Reading a minibinder's interface with an Echinicola DUF4783 protein

A lysine stands on the strands of this binding site, with acidic residues on one hand and tyrosine and aliphatic side chains on the other. The site belongs to a DUF4783 domain-containing protein from Echinicola, and the binder is a 91-residue miniprotein that meets it with helices 2 and 3. All structures and binding effects here are computed predictions, not laboratory measurements.

Target sequence, possibly one domain of the protein: MILMGSSVWAQHDDSKEIAISIKAGSSKDLAAFFDRNVELSINGNEGDYSKNQAELVMRDFFKKFAPSDFEIVHRGTSGNQIEYFIGTYDSAGTKFRILIKCKKDSGGCSIYALDITKE

Starting binder: SNVAGMSLEEFVAYVAGLLRRRAPRGYQAKGERLARNLERLAARLGPEAPLFFAMLLRSEIRRLRRAGAPAEALEFFEEILSIVEEYERSQ

Each variant is made from the current lead, the best design so far, and compared with it. Mutations are always in the binder, and target residues are marked as such.

Q: What do L41I in helix 2 and L51K in helix 3 do to the starting design?

A: They are expected to enhance affinity, and the variant becomes the current lead. I41 keeps leucine's contact with target H74 and also reaches target I86. K51 still lies against target R97, now putting like charges together. The added nonpolar packing is a plausible source of the gain, but neither mutation is tested alone.

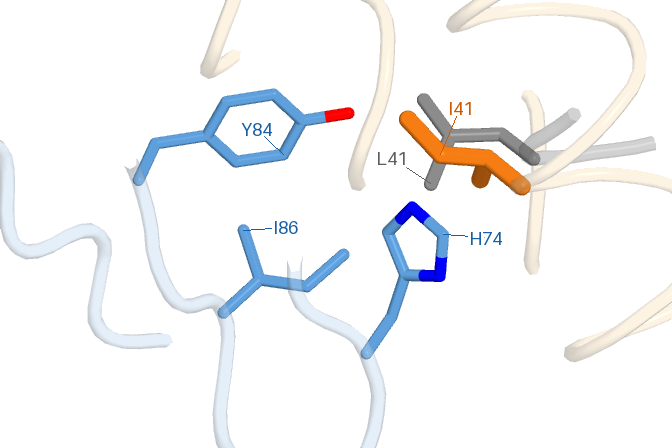
L41I beside target H74, Y84 and I86, with the old side chain gray, the new one orange and target residues blue. In every panel, a dashed line is a polar contact in that particular model; some don't hold up in repeat predictions, and the text doesn't count them.

Q: How does the binder fare with M55F and R62I, both in helix 3?

A: It is far less likely to bind, by the model, so the current lead stays. M55 lay across target R97, I98, L99 and D115, while R62 formed salt bridges with target E39, E46 and D115. The variant cannot be placed reliably on the target. A rigid ring may fit poorly, and isoleucine cannot pair with acids, but their shares are unknown.

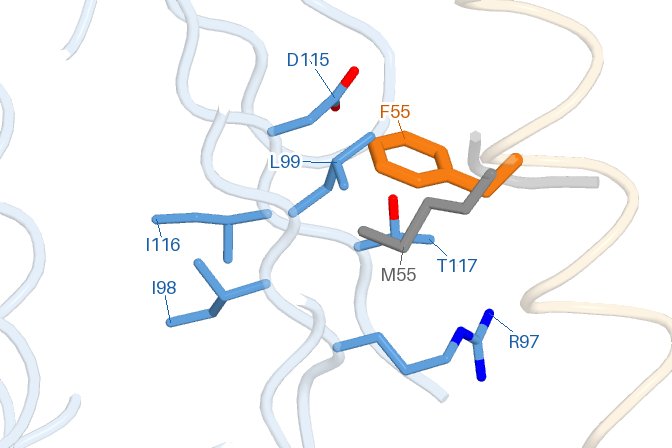
M55F with target R97, I98, L99 and D115.

Q: What follows from F52S in helix 3?

A: It is predicted to improve binding and is carried forward. Phenylalanine pressed against target I86 and R97; serine still touches the isoleucine and hydrogen-bonds to the arginine. Binder E48 gains a salt bridge to target R97 and binder L45 meets target H74, although I41 loses target I86. A small polar residue seems to suit the space beside the arginine.

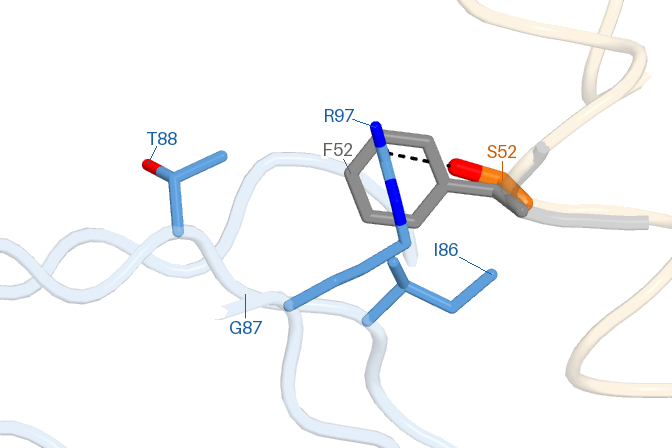
F52S with target I86, G87, T88 and R97.

Q: Does L56Y, in helix 3, help or hurt?

A: This mutation is expected to reduce affinity and is dropped. Tyrosine keeps leucine's contact with target Y84 and adds target L99, but binder N37 loses its hydrogen bond to the target T77 backbone, and binder R33 leaves target G79. The hydroxyl-bearing ring may nudge helix 2 out of place.

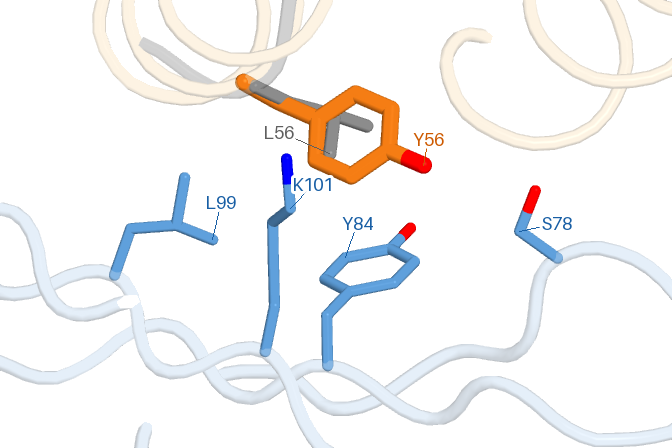
L56Y with target S78, Y84, L99 and K101.

Q: What about R63N with R66K, farther along helix 3?

A: Predicted binding is about the same, and the current lead stands. R63 had a salt bridge to target E39 and rested on target Y112, both of which asparagine only grazes. K66 preserves arginine's salt bridges to target E39 and D48. This suggests that R63 adds little overall and that lysine can serve at 66.

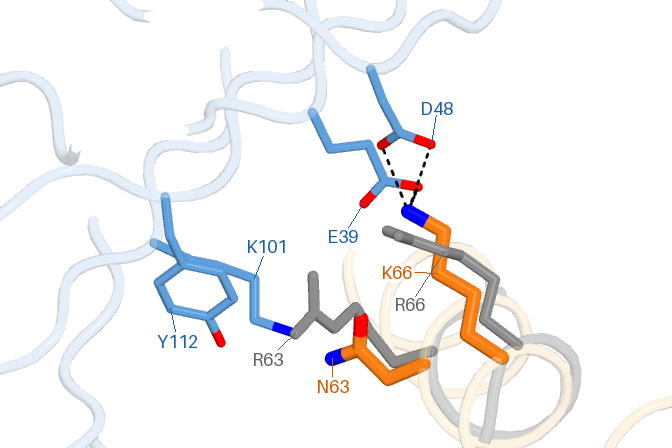
R63N and R66K with target E39, D48, K101 and Y112.

Q: What happens when I41L is combined with M55L?

A: The pair is predicted to impair binding greatly and is not kept. Either residue at 41 touches target H74. L55 retains target R97, L99 and D115 but lacks methionine's contacts with target I98 and I116, while binder R33 gains a hydrogen bond to the target S78 backbone. Thinner packing may contribute, but the loss cannot be assigned to either mutation.

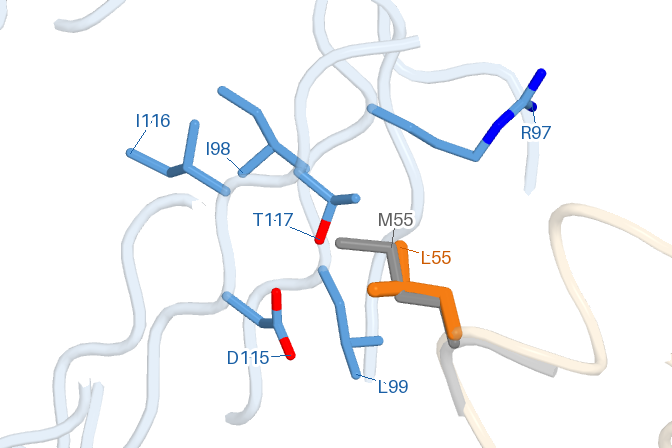
M55L with target R97, I98, L99, D115 and I116.

Q: How do S59A and R62W, in helix 3, affect the design?

A: A large drop in affinity is expected, and both are discarded. S59 hydrogen-bonded to target K101, and R62 formed a salt bridge with target E46. No dependable bound arrangement emerges for the variant. Alanine lacks the hydroxyl and tryptophan the charge, so the loss of either polar link could be responsible.

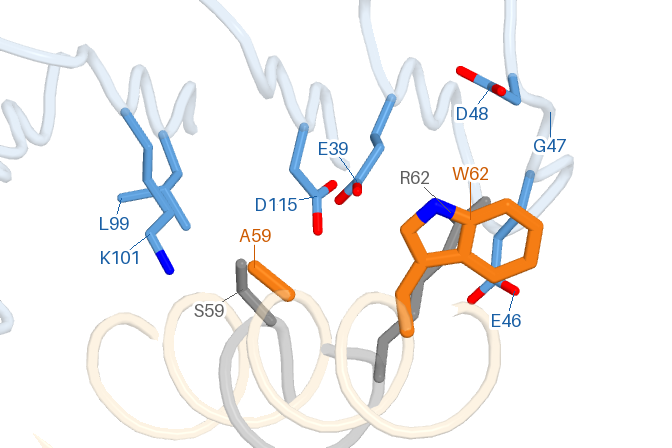
R62W and S59A with target E39, E46, D48, K101 and D115.

Q: Suppose helix 3 takes two aromatic residues, R63F and R66W. What then?

A: The model makes this variant less likely to bind, leaving the current lead in place. Both arginines paired with target E39, and R66 also with target D48, whereas neither ring finds a lasting contact. Binder R62 picks up a contact with target E39, which apparently does not make up for the missing salt bridges.

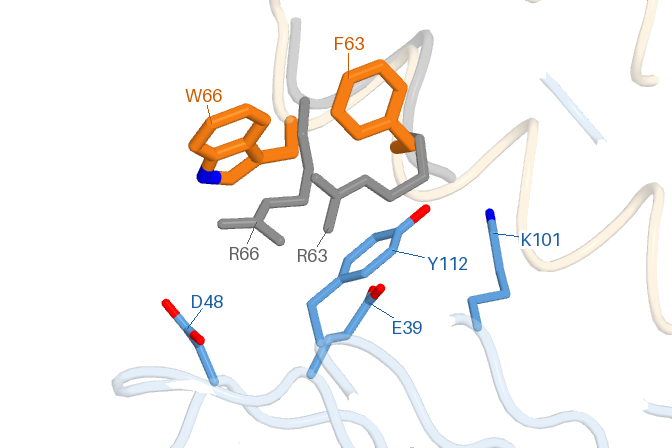
R63F and R66W with target E39, D48, K101 and Y112.

Q: What is the effect of S52T together with L56F?

A: They are expected to reduce affinity sharply and are set aside. Threonine still touches target I86 but lacks serine's hydrogen bond to target R97. F56 adds target L99 and K101 to leucine's contact with target Y84, while binder N37 loses its hydrogen bonds to target T77 and Y84. The lost bonds may outweigh the extra packing, though the two mutations are not separated here.

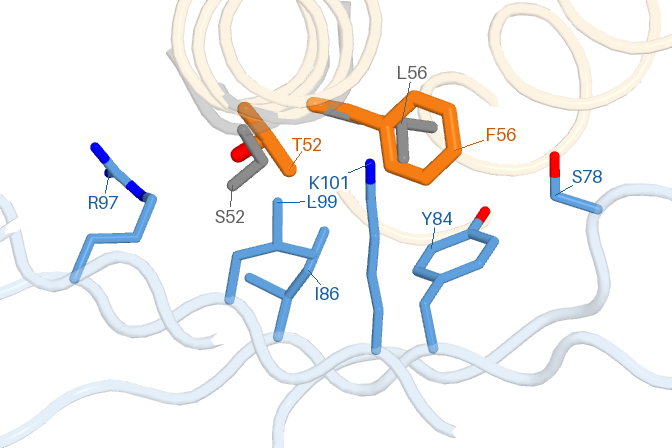
L56F and S52T with target Y84, I86, R97, L99 and K101.

Q: How does R33E in helix 2 perform alongside M55L?

A: Expected affinity hardly moves, and neither is adopted. R33 lay against target G79; glutamate hydrogen-bonds to that residue's backbone and to target S78. L55 keeps methionine's contacts except target I116. Leucine is thus tolerable in this setting, either because it costs little or because the new hydrogen bonds offset its cost.

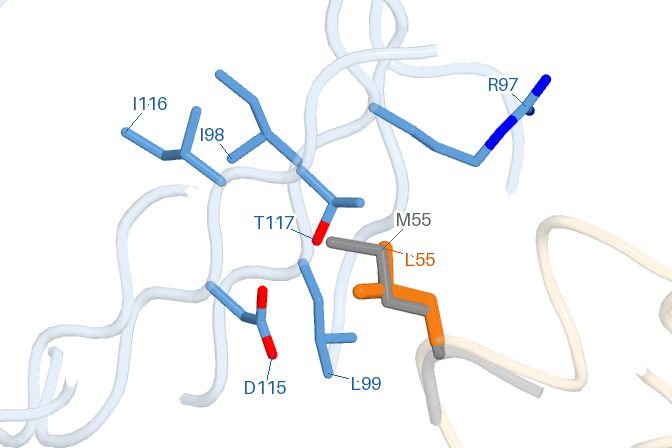
M55L with target R97, I98, L99, D115 and I116.

Q: What does the charge reversal R63D do?

A: It is predicted to improve binding greatly, and this variant becomes the current lead. Arginine's salt bridge to target E39 gives way to one between aspartate and target K101, and the contact with target Y112 now includes a hydrogen bond. Binder K30 also bonds to the target S78 backbone, and R62 touches target E39. Pairing with the lysine and tyrosine seems well worth placing an acid near target E39.

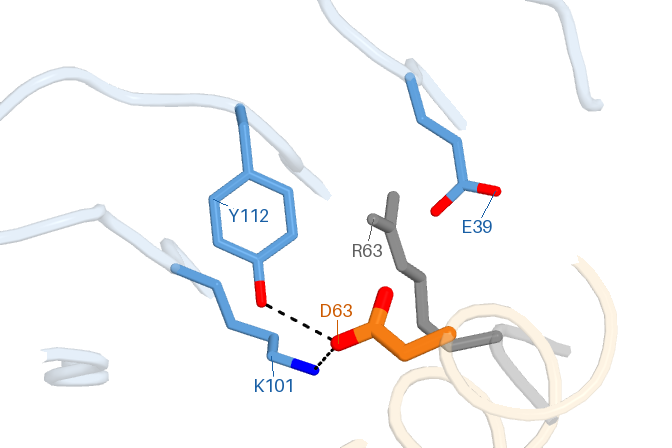
R63D with target E39, K101 and Y112.

Q: What comes of two conservative mutations in helix 2, N37Q and R44K?

A: By the model, binding becomes much less likely, so they are not retained. Glutamine keeps asparagine's hydrogen bond to the target T77 backbone but neither bonds to nor rests on target Y84. K44 settles on target H74, which arginine only brushed, while binder L45 loses that histidine and K30 loses its bond to target S78. Glutamine may be too long to bridge both partners, although R44K could share the blame.

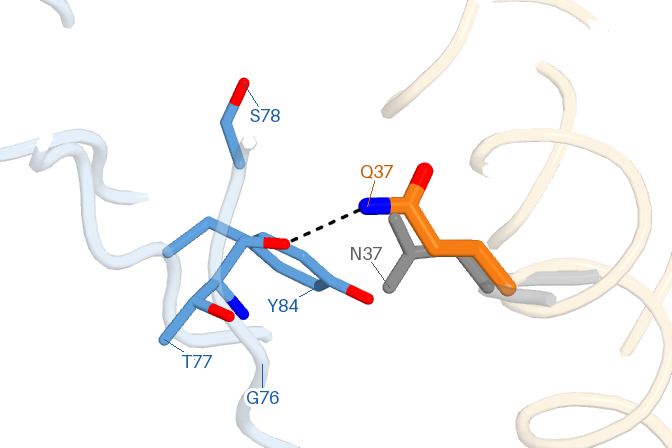
N37Q with target G76, T77, S78 and Y84.

Q: How does D63W compare with the current lead?

A: Affinity is expected to fall steeply, and D63 stays. Tryptophan lies against target Y112 but gives up the hydrogen bond to it and the salt bridge to target K101. Binder K30 also loses its bond to target S78. Packing alone appears a poor substitute for aspartate's polar contacts.

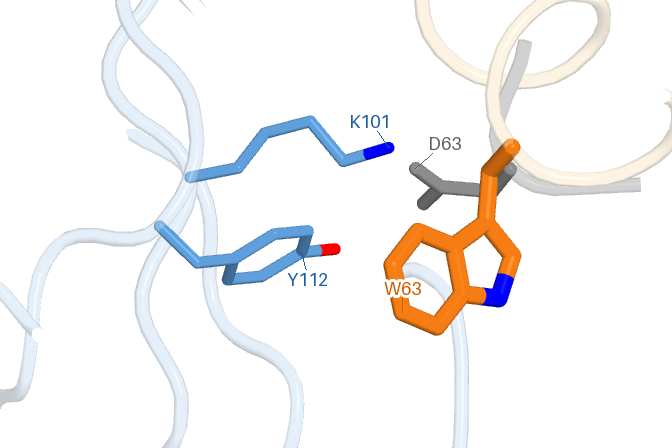
D63W with target K101 and Y112.

Q: What if position 52 becomes acidic, through S52E?

A: The mutation is predicted to impair binding severely and is rejected. Glutamate keeps the contact with target I86 and replaces serine's hydrogen bond to target R97 with a salt bridge. Binder E48 even parts from the like charge of target E119, though L45 loses target H74. These contacts do not explain so large a loss; the longer, charged side chain may fit badly.

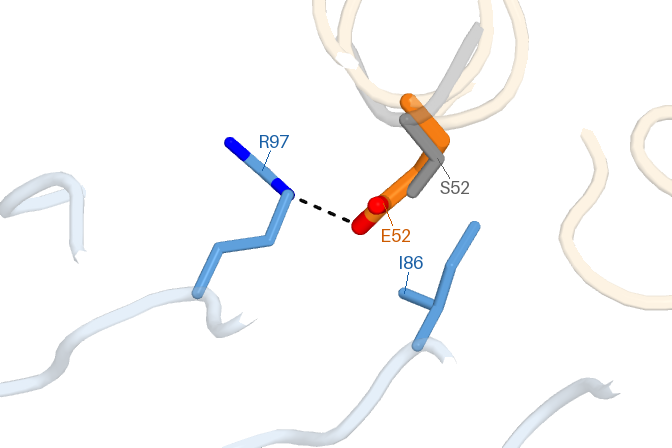
S52E with target I86 and R97.

Q: What does trimming a side chain with R33A change?

A: The variant is about as likely to bind, by the model, and the current lead is unchanged. Arginine bonded to the target S78 backbone and touched target G79, whereas alanine has no persistent partner. Binder K30 and R62 also lose contacts with target S78 and E39, respectively. Arginine seems to offer little net benefit at 33.

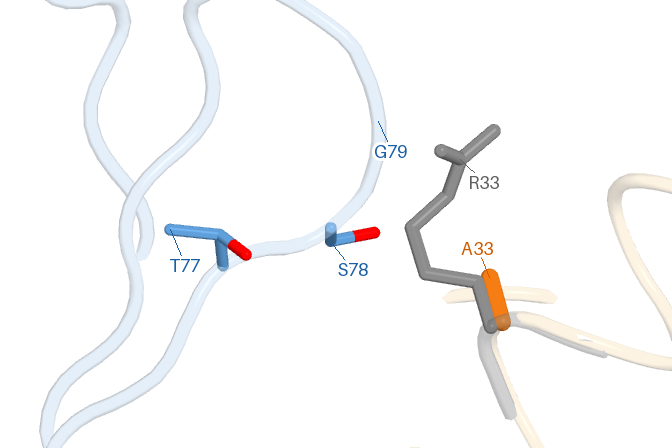
R33A with target T77, S78 and G79.

Q: How does I41S fare?

A: It is expected to reduce affinity, so isoleucine remains. Serine still touches target H74, but binder N37 loses its hydrogen bond to target Y84. The larger nonpolar side chain may help seat helix 2 so that this neighboring bond can form.

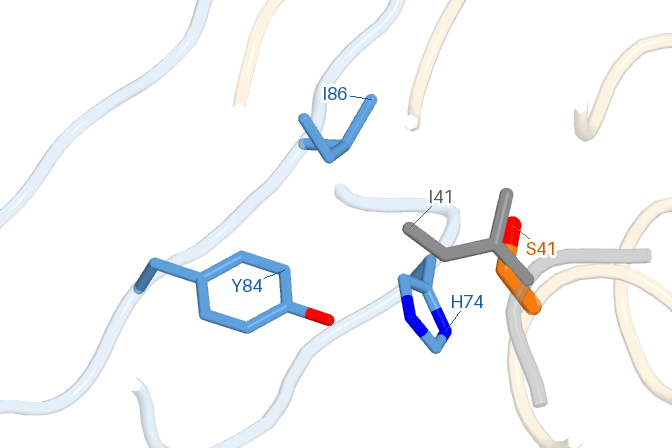
I41S with target H74, Y84 and I86.

Q: What results from pairing R33D with L56F?

A: Together they are predicted to improve binding, and both enter the current lead. D33 rests on target S78 and hydrogen-bonds to the target G79 backbone, where arginine bonded to the backbone of target S78. F56 keeps the contact with target Y84 and adds target S78, and binder K30 shifts its bond from that serine's backbone to its side chain. Unlike in the earlier variants with a ring at 56, N37 keeps its hydrogen bonds. That may explain the difference, but neither mutation can be credited alone.

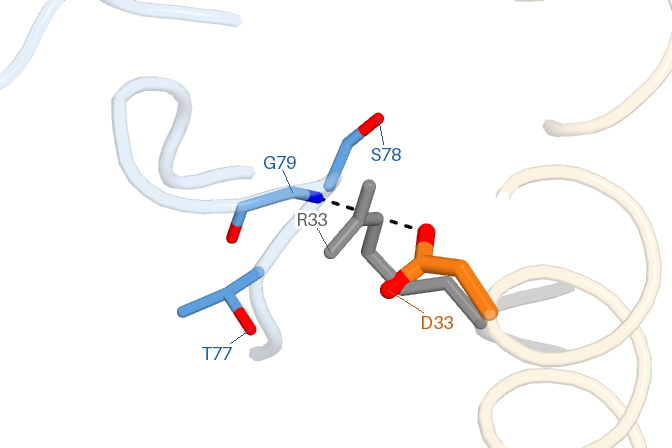
R33D with target T77, S78 and G79.

Q: What do D33R and N37E do together?

A: Weaker binding is predicted, and the current lead holds. R33 touches target G79 without aspartate's hydrogen bond. E37 keeps asparagine's contacts with target Y84 but loses the target T77 backbone, and K30 releases target S78. The loss of hydrogen bonds along this stretch is a likely cause, with either mutation possibly contributing.

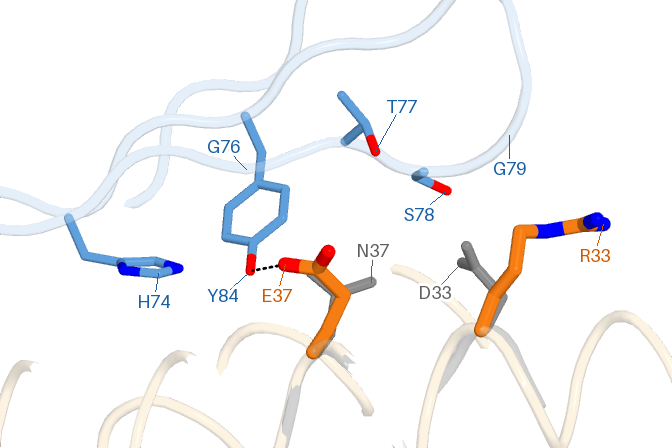
N37E and D33R with target T77, S78, G79 and Y84.

The best design overall carries R33D, L41I, L51K, F52S, L56F and R63D. It is far more likely to bind than the start, by the model, and its interface is predicted with confidence.

Its sequence: SNVAGMSLEEFVAYVAGLLRRRAPRGYQAKGEDLARNLERIAARLGPEAPKSFAMFLRSEIRDLRRAGAPAEALEFFEEILSIVEEYERSQ

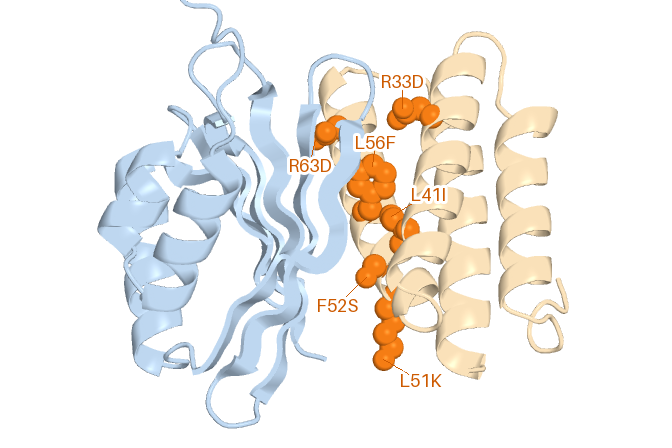
The whole final complex, with the target pale blue, the binder pale orange and side chains that differ from the start as orange spheres.

For this target, the predictions favor a helix 3 that matches the charges it crosses. Binder S59, E60 and D63 surround target K101, with aspartate at 63 giving the clearest single gain. Positive residues at 62 and 66 face target E39, E46, D48 and D115. Methionine at 55 spreads over target R97 to L99, and a small serine at 52 fits beside target I86 and R97.

On helix 2, they favor asparagine at 37, linking target T77 and Y84, and isoleucine at 41 against target H74. Position 33 is more tolerant, and aspartate there does well in combination with phenylalanine at 56.

The predictions argue against aromatic residues at 63, larger side chains at 52, tyrosine at 56 and serine at 41. Variants that replace N37 or put hydrophobic residues at 62 or 66 also fare poorly, though each carries a second mutation. An added contact seems worth having mainly when the hydrogen bonds and packing around it survive.